Designing a minibinder against sea urchin centromere protein X

A phenylalanine at the very end of the chain marked one edge of this site on centromere protein X from Euechinoidea, a group of sea urchins. The rest was mostly helical, with hydrophobic side chains flanked by charged ones. The starting design was a minibinder of 92 residues.

Target: MASTSTSSHEDITFKQGTIQRLLQKNFKEEKTKINKDALVLIVELSRIFVNEGACRSAQQAKSEQAMVVEPRHLEKVLPQLLLDF

Starting design: SIRDRFAQLINFLFDKGEEEKNSTFKKWMEENGVTDPSEVAKVIMDAFDNEEDAEAFVKILLIQMINKASHGDDDDDDFDFDDLDKFLDFLK

Modelled complex:
């Protein structure tokens, strides 16, 4: 019997409730609630930006023949990522 | 400042993501009668009243980038984020 590995595809999404909790825990003060429209837009923005940064970091790690993506790989691609913006 | 660079990221992502991931932004704009993507950026930035909140959000994004690149695992064994503080200083 062959074991199958399922790649968790890109549907690991930033759920609105998860993003809301992370933001509220990291805000310095208990602010007024995040606008619902803002939260929806923030979730989508987060998904797009995180995917792009992760892809570039993985490419950098591969070019260095590293087996694991580390913060230093993101550190190297981050200036270029910001320049593209 | 981090808020300034974050606003630049938002504007760039609208332009870059328009073809693939634009459906959420597009639907919101249609439901609200908005034709200018800069209004979307404004709504997002209004959620961050101060530099500290914007910094916290960018930190969360950077952590998620590393987690997703490493295998997308969402564990409590995330990186110690001391190294990421250097990135935050760079963004400032």
């Amino acid at each position: 019997m062959a074991s199958t590995s399922t790649s968790s595809h890109e549907d690991i999404t930033f759920k609105q409730g998860t993003i809301q909790r992370l933001l509220q825990k990291n805000f310095k003060e208990e602010k007024t609630k995040i606008n619902k429209d803002a939260l929806v837009l923030i979730v989508e923005l987060s998904r797009i930006f995180v995917n792009e940064g992760a892809c570039r970091s993985a490419q950098q790690a591969k070019s260095e023949q590293a087996m694991v993506v580390e913060p230093r790989h993101l550190e190297k691609v981050l200036p270029q990522l910001l320049l593209d913006f | 400042s981090i808020r300034d660079r974050f606003a630049q990221l938002i504007n760039f992502l609208f332009d870059k993501g328009e073809e693939e991931k634009n459906s959420t932004f597009k639907k919101w704009m249609e439901e609200n009668g908005v034709t200018d993507p800069s209004e979307v950026a404004k709504v997002i930035m209004d959620a961050f009243d101060n530099e500290e909140d914007a910094e916290a959000f960018v930190k969360i994004l950077l952590i998620q980038m590393i987690n997703k690149a490493s295998h997308g695992d969402d564990d409590d064994d995330d990186f110690d984020f001391d190294d990421l503080d250097k990135f935050l200083d760079f963004l400032k």

Every structure and binding effect described here was predicted by computer, not measured. Each design was made from, and compared with, the best one so far, called the working design.

Design 1. The first substitution put valine in place of Asp53, in the binder's fourth helix. The aspartate lay against the target's Phe27 and hydrogen-bonded to the backbone of its Lys28. Valine rendered the binder less potent in the prediction, and no reliable pose emerged. Its side chain cannot form hydrogen bonds, which may explain the loss.

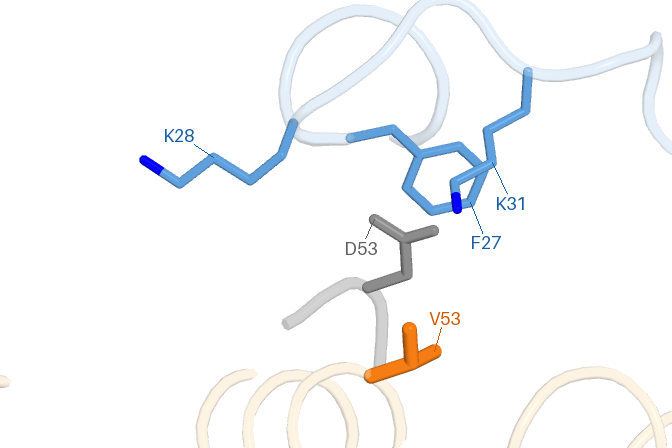
Valine in place of Asp53, laid onto the earlier pose near target Phe27, Lys28 and Lys31, with the old side chain gray, the new one orange and target residues blue. Dashes in these pictures mark polar contacts in a single prediction; some don't hold up in repeat predictions, and the text doesn't count them.

Design 2. Leucine went in place of Phe12, a first-helix residue that touched the target's last two residues, Asp84 and Phe85. Predicted affinity following this substitution turned out lower, and the binder's placement was uncertain. Leucine is also hydrophobic, but perhaps could not match the broad face of an aromatic ring.

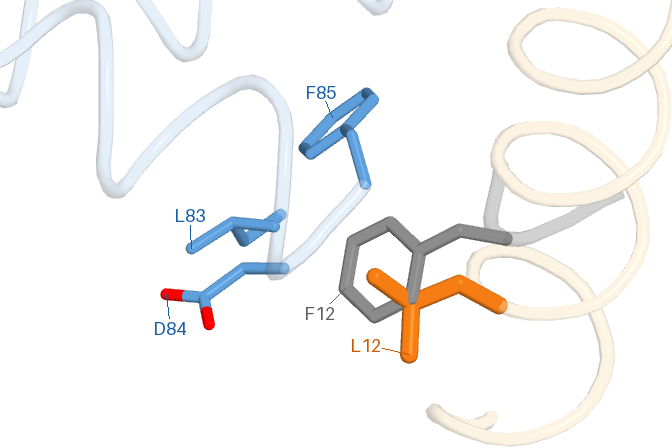
Leucine in place of Phe12, with target Leu83, Asp84 and Phe85.

Design 3. This design had alanine in place of Val43, which reached from the third helix to the target's Ala38 and Leu41. Here the substitution lowered predicted binding and left no dependable model of the complex. Removing two methyl groups probably loosened the packing.

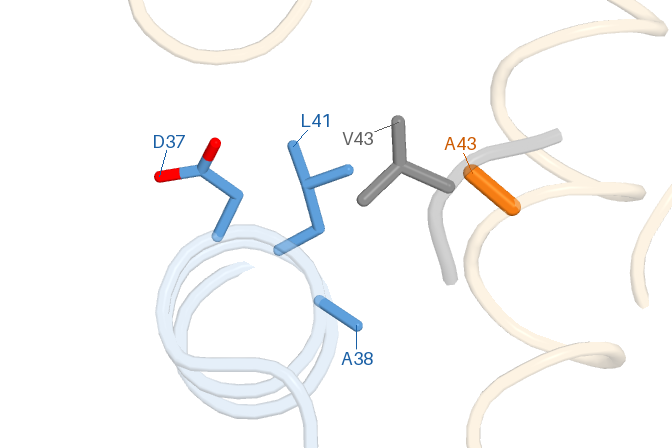
Alanine in place of Val43, with target Asp37, Ala38 and Leu41.

Design 4. Aspartate was tried in place of Gln64, a fourth-helix residue resting on the target's Phe14. Computed affinity after the substitution stood below that of the working design, with no trustworthy pose. A carboxylate pays heavily for giving up water, and so probably suited this hydrophobic neighbor poorly.

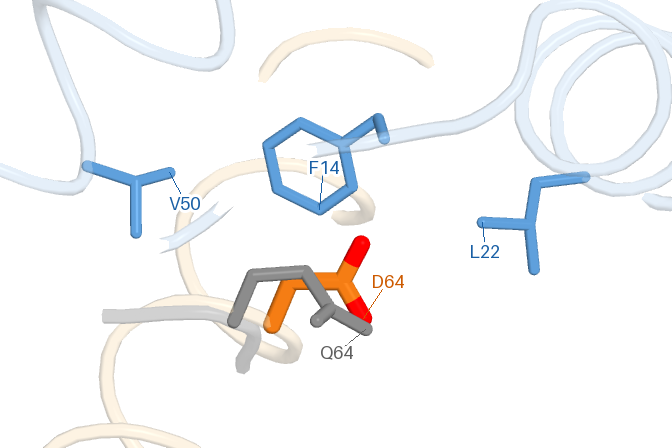
Aspartate in place of Gln64, with target Phe14, Leu22 and Val50.

Design 5. Next came histidine in place of Trp28, in the second helix. The tryptophan covered the target's Asp37 and Leu41 and hydrogen-bonded to that aspartate. Histidine rendered the binder less potent by prediction, and its position on the target was unresolved. The smaller ring can donate a hydrogen bond, but may have lacked the reach and surface of the indole.

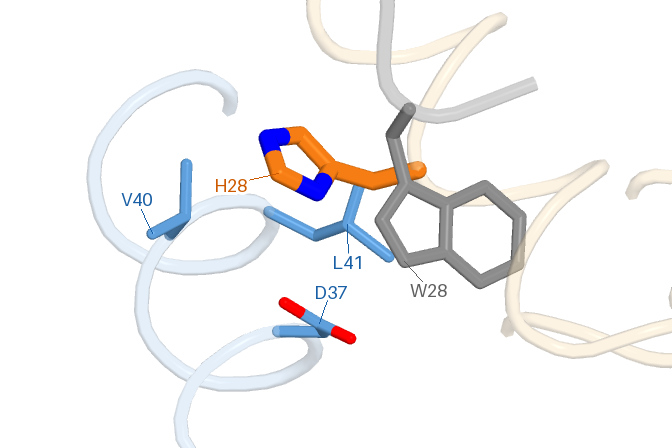
Histidine in place of Trp28, with target Asp37, Val40 and Leu41.

Design 6. This one carried glutamate in place of Asp53, the residue that met the target's Phe27 and Lys28 backbone. Modelled affinity turned out lower, without a convincing pose. Since glutamate kept the charge, this result and the valine one together suggested that the backbone hydrogen bond needed a short polar side chain.

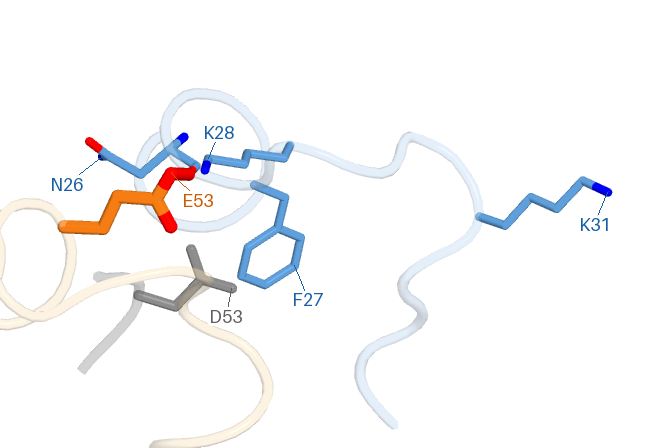
Glutamate in place of Asp53, with target Asn26, Phe27, Lys28 and Lys31.

Design 7. Phenylalanine went in place of Trp28, which contacted the target's Asp37 and Leu41. Here the substitution reduced expected binding, and the complex could not be modelled reliably. Phenylalanine is aromatic but has no ring NH to offer the aspartate, a plausible cost.

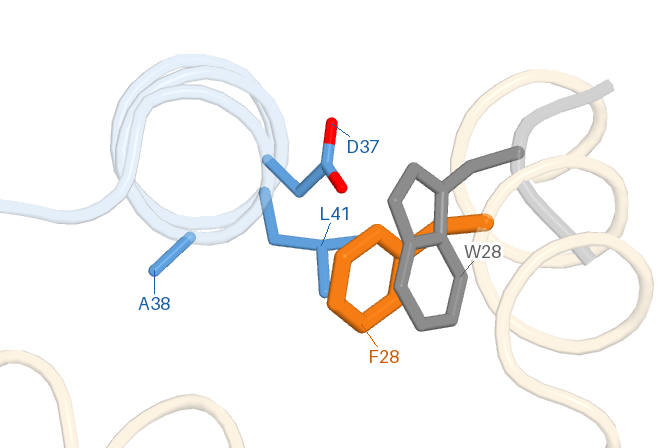
Phenylalanine in place of Trp28, with target Asp37, Ala38 and Leu41.

Design 8. The substitution was glutamate in place of Phe57, whose ring extended from the fourth helix to the target's Leu23 and Ile42. Predicted affinity stood below that of the working design, and no pose was secure. Glutamate probably both gave up hydrophobic packing and brought an unpaired charge into an oily patch.

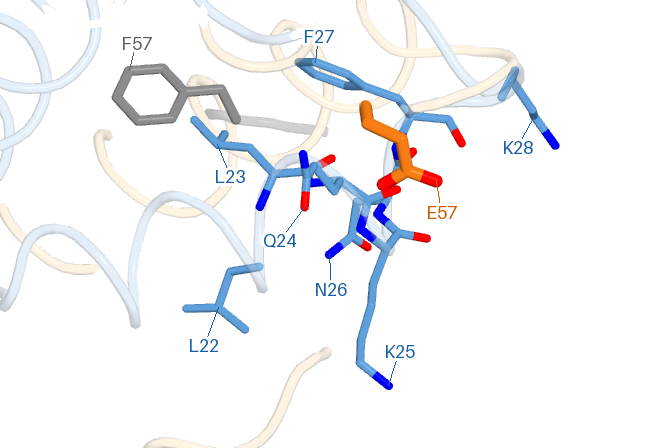
Glutamate in place of Phe57, laid onto the earlier pose beside target residues Leu22 through Lys28.

Design 9. Isoleucine was put in place of Phe79, a binder loop residue that leaned on the target's Pro71. It rendered the binder less potent in the calculation, with the binding arrangement left in doubt. Aromatic rings stack well on proline, which isoleucine may have failed to imitate. Still, so many different substitutions had unsettled the pose that the starting complex may simply have been marginal, making each explanation tentative.

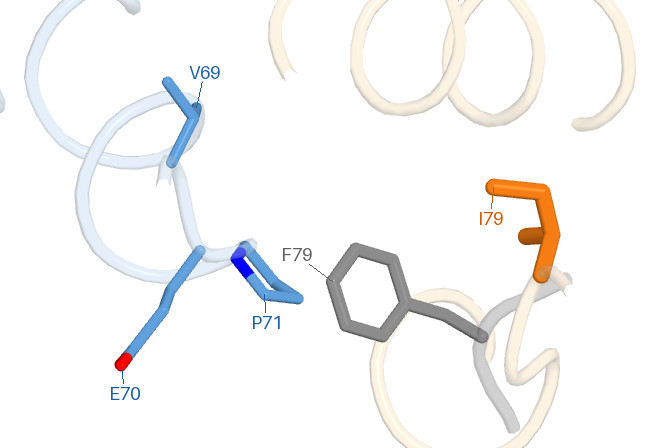
Isoleucine in place of Phe79, with target Val69, Glu70 and Pro71.

Design 10. This design had valine in place of Ala69, late in the fourth helix, where the alanine touched the target's Ala54 and Val69. Predicted affinity following the substitution turned out far higher, and this became the working design. The new valine kept both contacts and reached the target's Glu70 and Pro71, apparently filling spare room. Elsewhere, binder Arg5 gained a hydrogen bond to the backbone of target Phe85, Gln8 met that same residue, and Phe90 met target Leu83, while Ile66 left target Leu74. The interface seemed to have settled well beyond the substituted position.

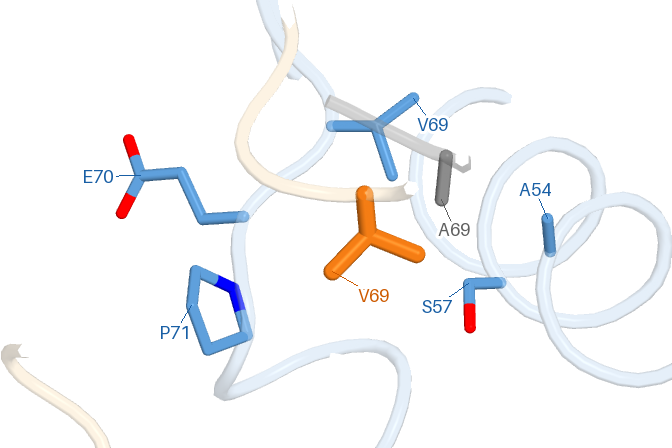
Valine in place of Ala69, with target Ala54, Ser57, Val69, Glu70 and Pro71.

Design 11. Methionine went in place of Leu13, a first-helix residue nestled against the target's Leu45, Ile48 and Phe49. Here the substitution lowered computed binding. Methionine kept all three partners, and binder Phe57 gained target Leu45, but Ile10 lost that leucine and Lys68 lost target Val50 and Ala54. The longer, more flexible chain may have disturbed the surrounding fit.

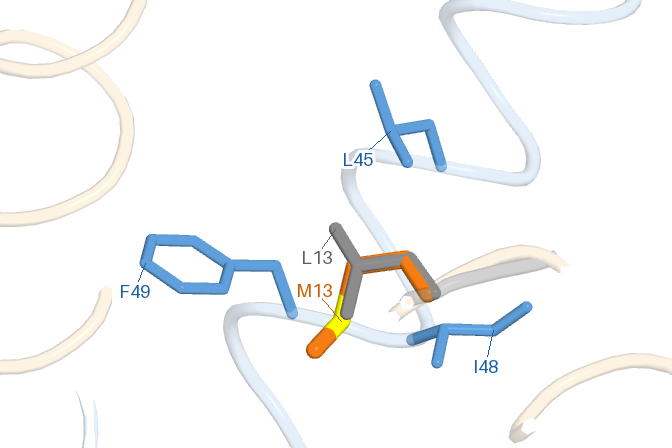
Methionine in place of Leu13, with target Leu45, Ile48 and Phe49.

Design 12. Phenylalanine was tried in place of Leu61, which pressed from the fourth helix onto the target's Ser46 and Phe49. Expected affinity stood far below that of the working design, and no credible pose remained. The ring was probably too bulky for this spot against the target helix.

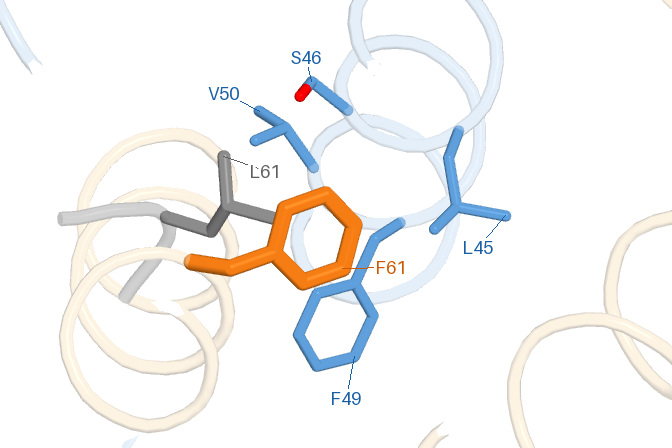
Phenylalanine in place of Leu61, laid onto the earlier pose near target Leu45, Ser46, Phe49 and Val50.

Design 13. This one had arginine in place of Lys16, which lay along the target's Glu52 and formed a salt bridge with it from the first helix. Arginine rendered the binder far less potent in the prediction. The bridge survived, but the packing against that glutamate went, and the new charge sat close to the target's Arg56. Binder Arg5 also lost its hold on target Phe85, and the binder's own Glu52 lost its packing against target Lys28. Repulsion may have contributed, though lysine had been near Arg56 in the starting design too, so the contacts did not fully explain so large a drop.

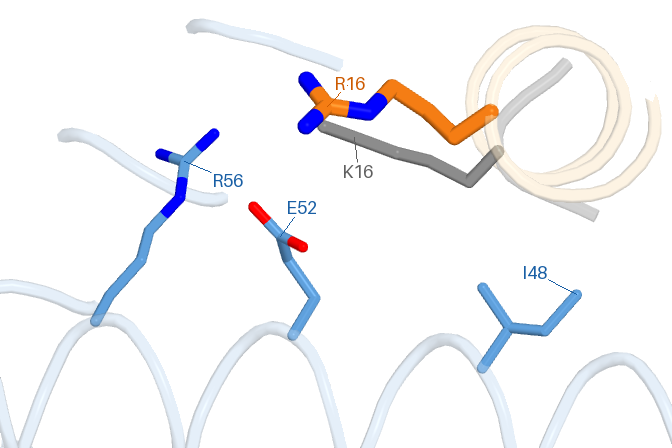
Arginine in place of Lys16, with target Ile48, Glu52 and Arg56.

Design 14. Leucine went in place of Gln64, the neighbor of the target's Phe14. Modelled affinity following this substitution turned out higher, and it joined Val69 in the working design. Leucine touched the same phenylalanine and found no new partner. The gain probably came from a better chemical match to the nonpolar ring, consistent with the earlier loss from aspartate.

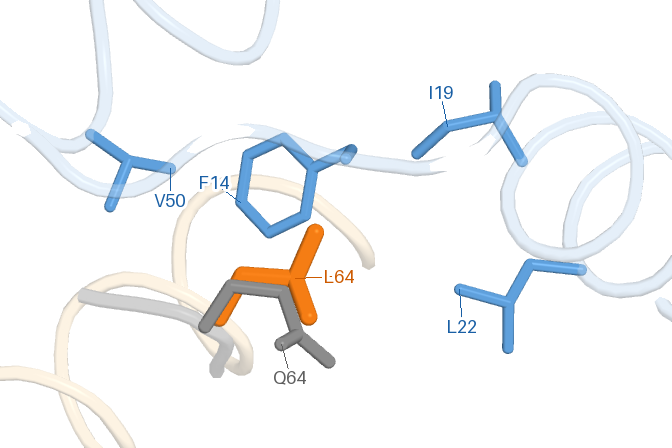
Leucine in place of Gln64, with target Phe14, Ile19, Leu22 and Val50.

Design 15. Phenylalanine in place of Trp28, the partner of target Asp37 and Leu41, was now tried in this newer background. Here it lowered predicted binding. This time a pose was available, in which the ring touched both residues but the hydrogen bond was gone. Together with the histidine result, this suggested that the position needed both a large ring and a donor.

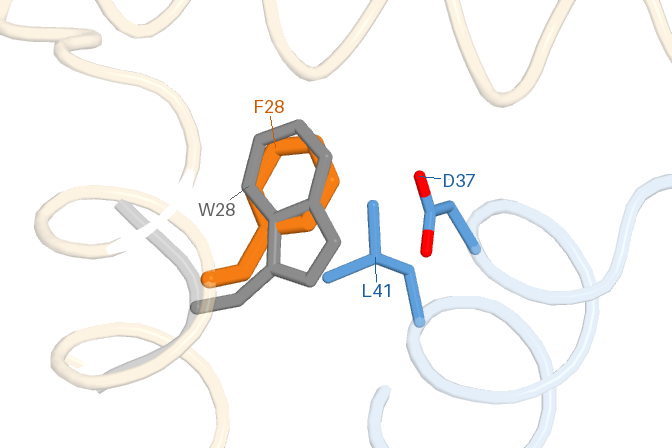
Phenylalanine in place of Trp28, with target Asp37 and Leu41.

Design 16. Phenylalanine in place of Leu61, against target Ser46 and Phe49, was likewise revisited. Computed affinity stood far below that of the working design. The ring kept both partners and added target Leu45, and binder Phe87 gained target Glu75, but the binder's Val69 lost target Pro71. The extra bulk may have shifted the fourth helix, so that added contacts did not mean a better fit.

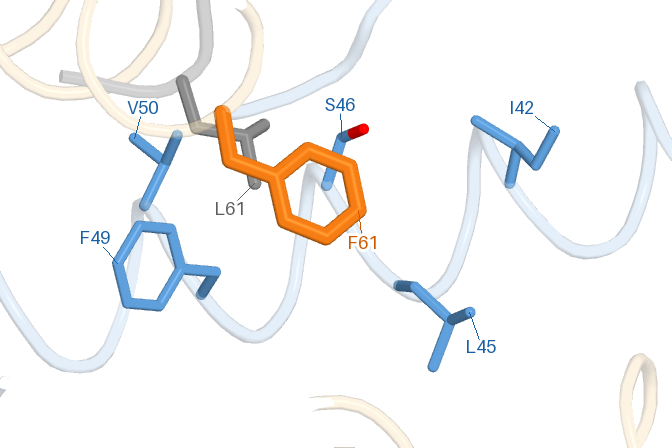
Phenylalanine in place of Leu61, with target Ile42, Leu45, Ser46, Phe49 and Val50.

The best overall was design 14, with leucine in place of Gln64 and valine in place of Ala69. It was predicted to bind far better than the starting design, and its interface was modelled with confidence.

Final design: SIRDRFAQLINFLFDKGEEEKNSTFKKWMEENGVTDPSEVAKVIMDAFDNEEDAEAFVKILLILMINKVSHGDDDDDDFDFDDLDKFLDFLK

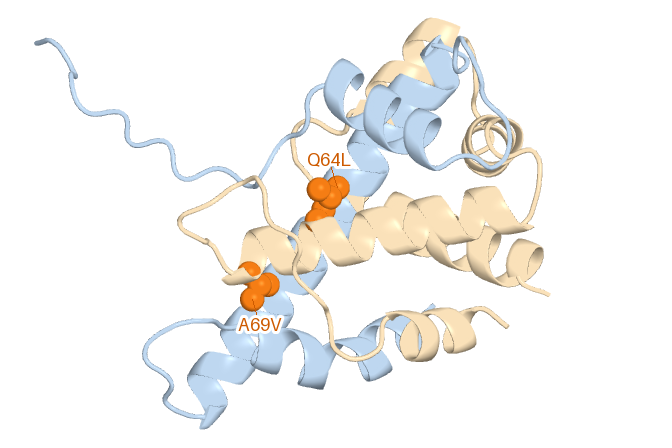
The whole final complex, with the target pale blue, the binder pale orange and the substituted side chains at positions 64 and 69 as orange spheres.

For this target, the predictions favored closely fitted hydrophobic side chains along the binder's fourth helix: valine at 69 against target Ala54 and Pro71, leucine at 64 against Phe14, leucine at 61 against Ser46 and Phe49, and phenylalanine at 57 against Leu23 and Ile42. They also favored leucine at binder position 13 and, more tentatively, valine at 43 and aromatic rings at 12 and 79.

Among polar contacts, the predictions preferred binder Trp28 bonded to target Asp37, Asp53 to the target's Lys28 backbone, and Lys16 to target Glu52. They disfavored acidic groups against hydrophobic patches, smaller side chains at 12, 28 and 43, and above all a ring at 61 or arginine at 16. Even chemically similar replacements were often predicted to weaken binding, so size and shape appeared to matter alongside chemical class.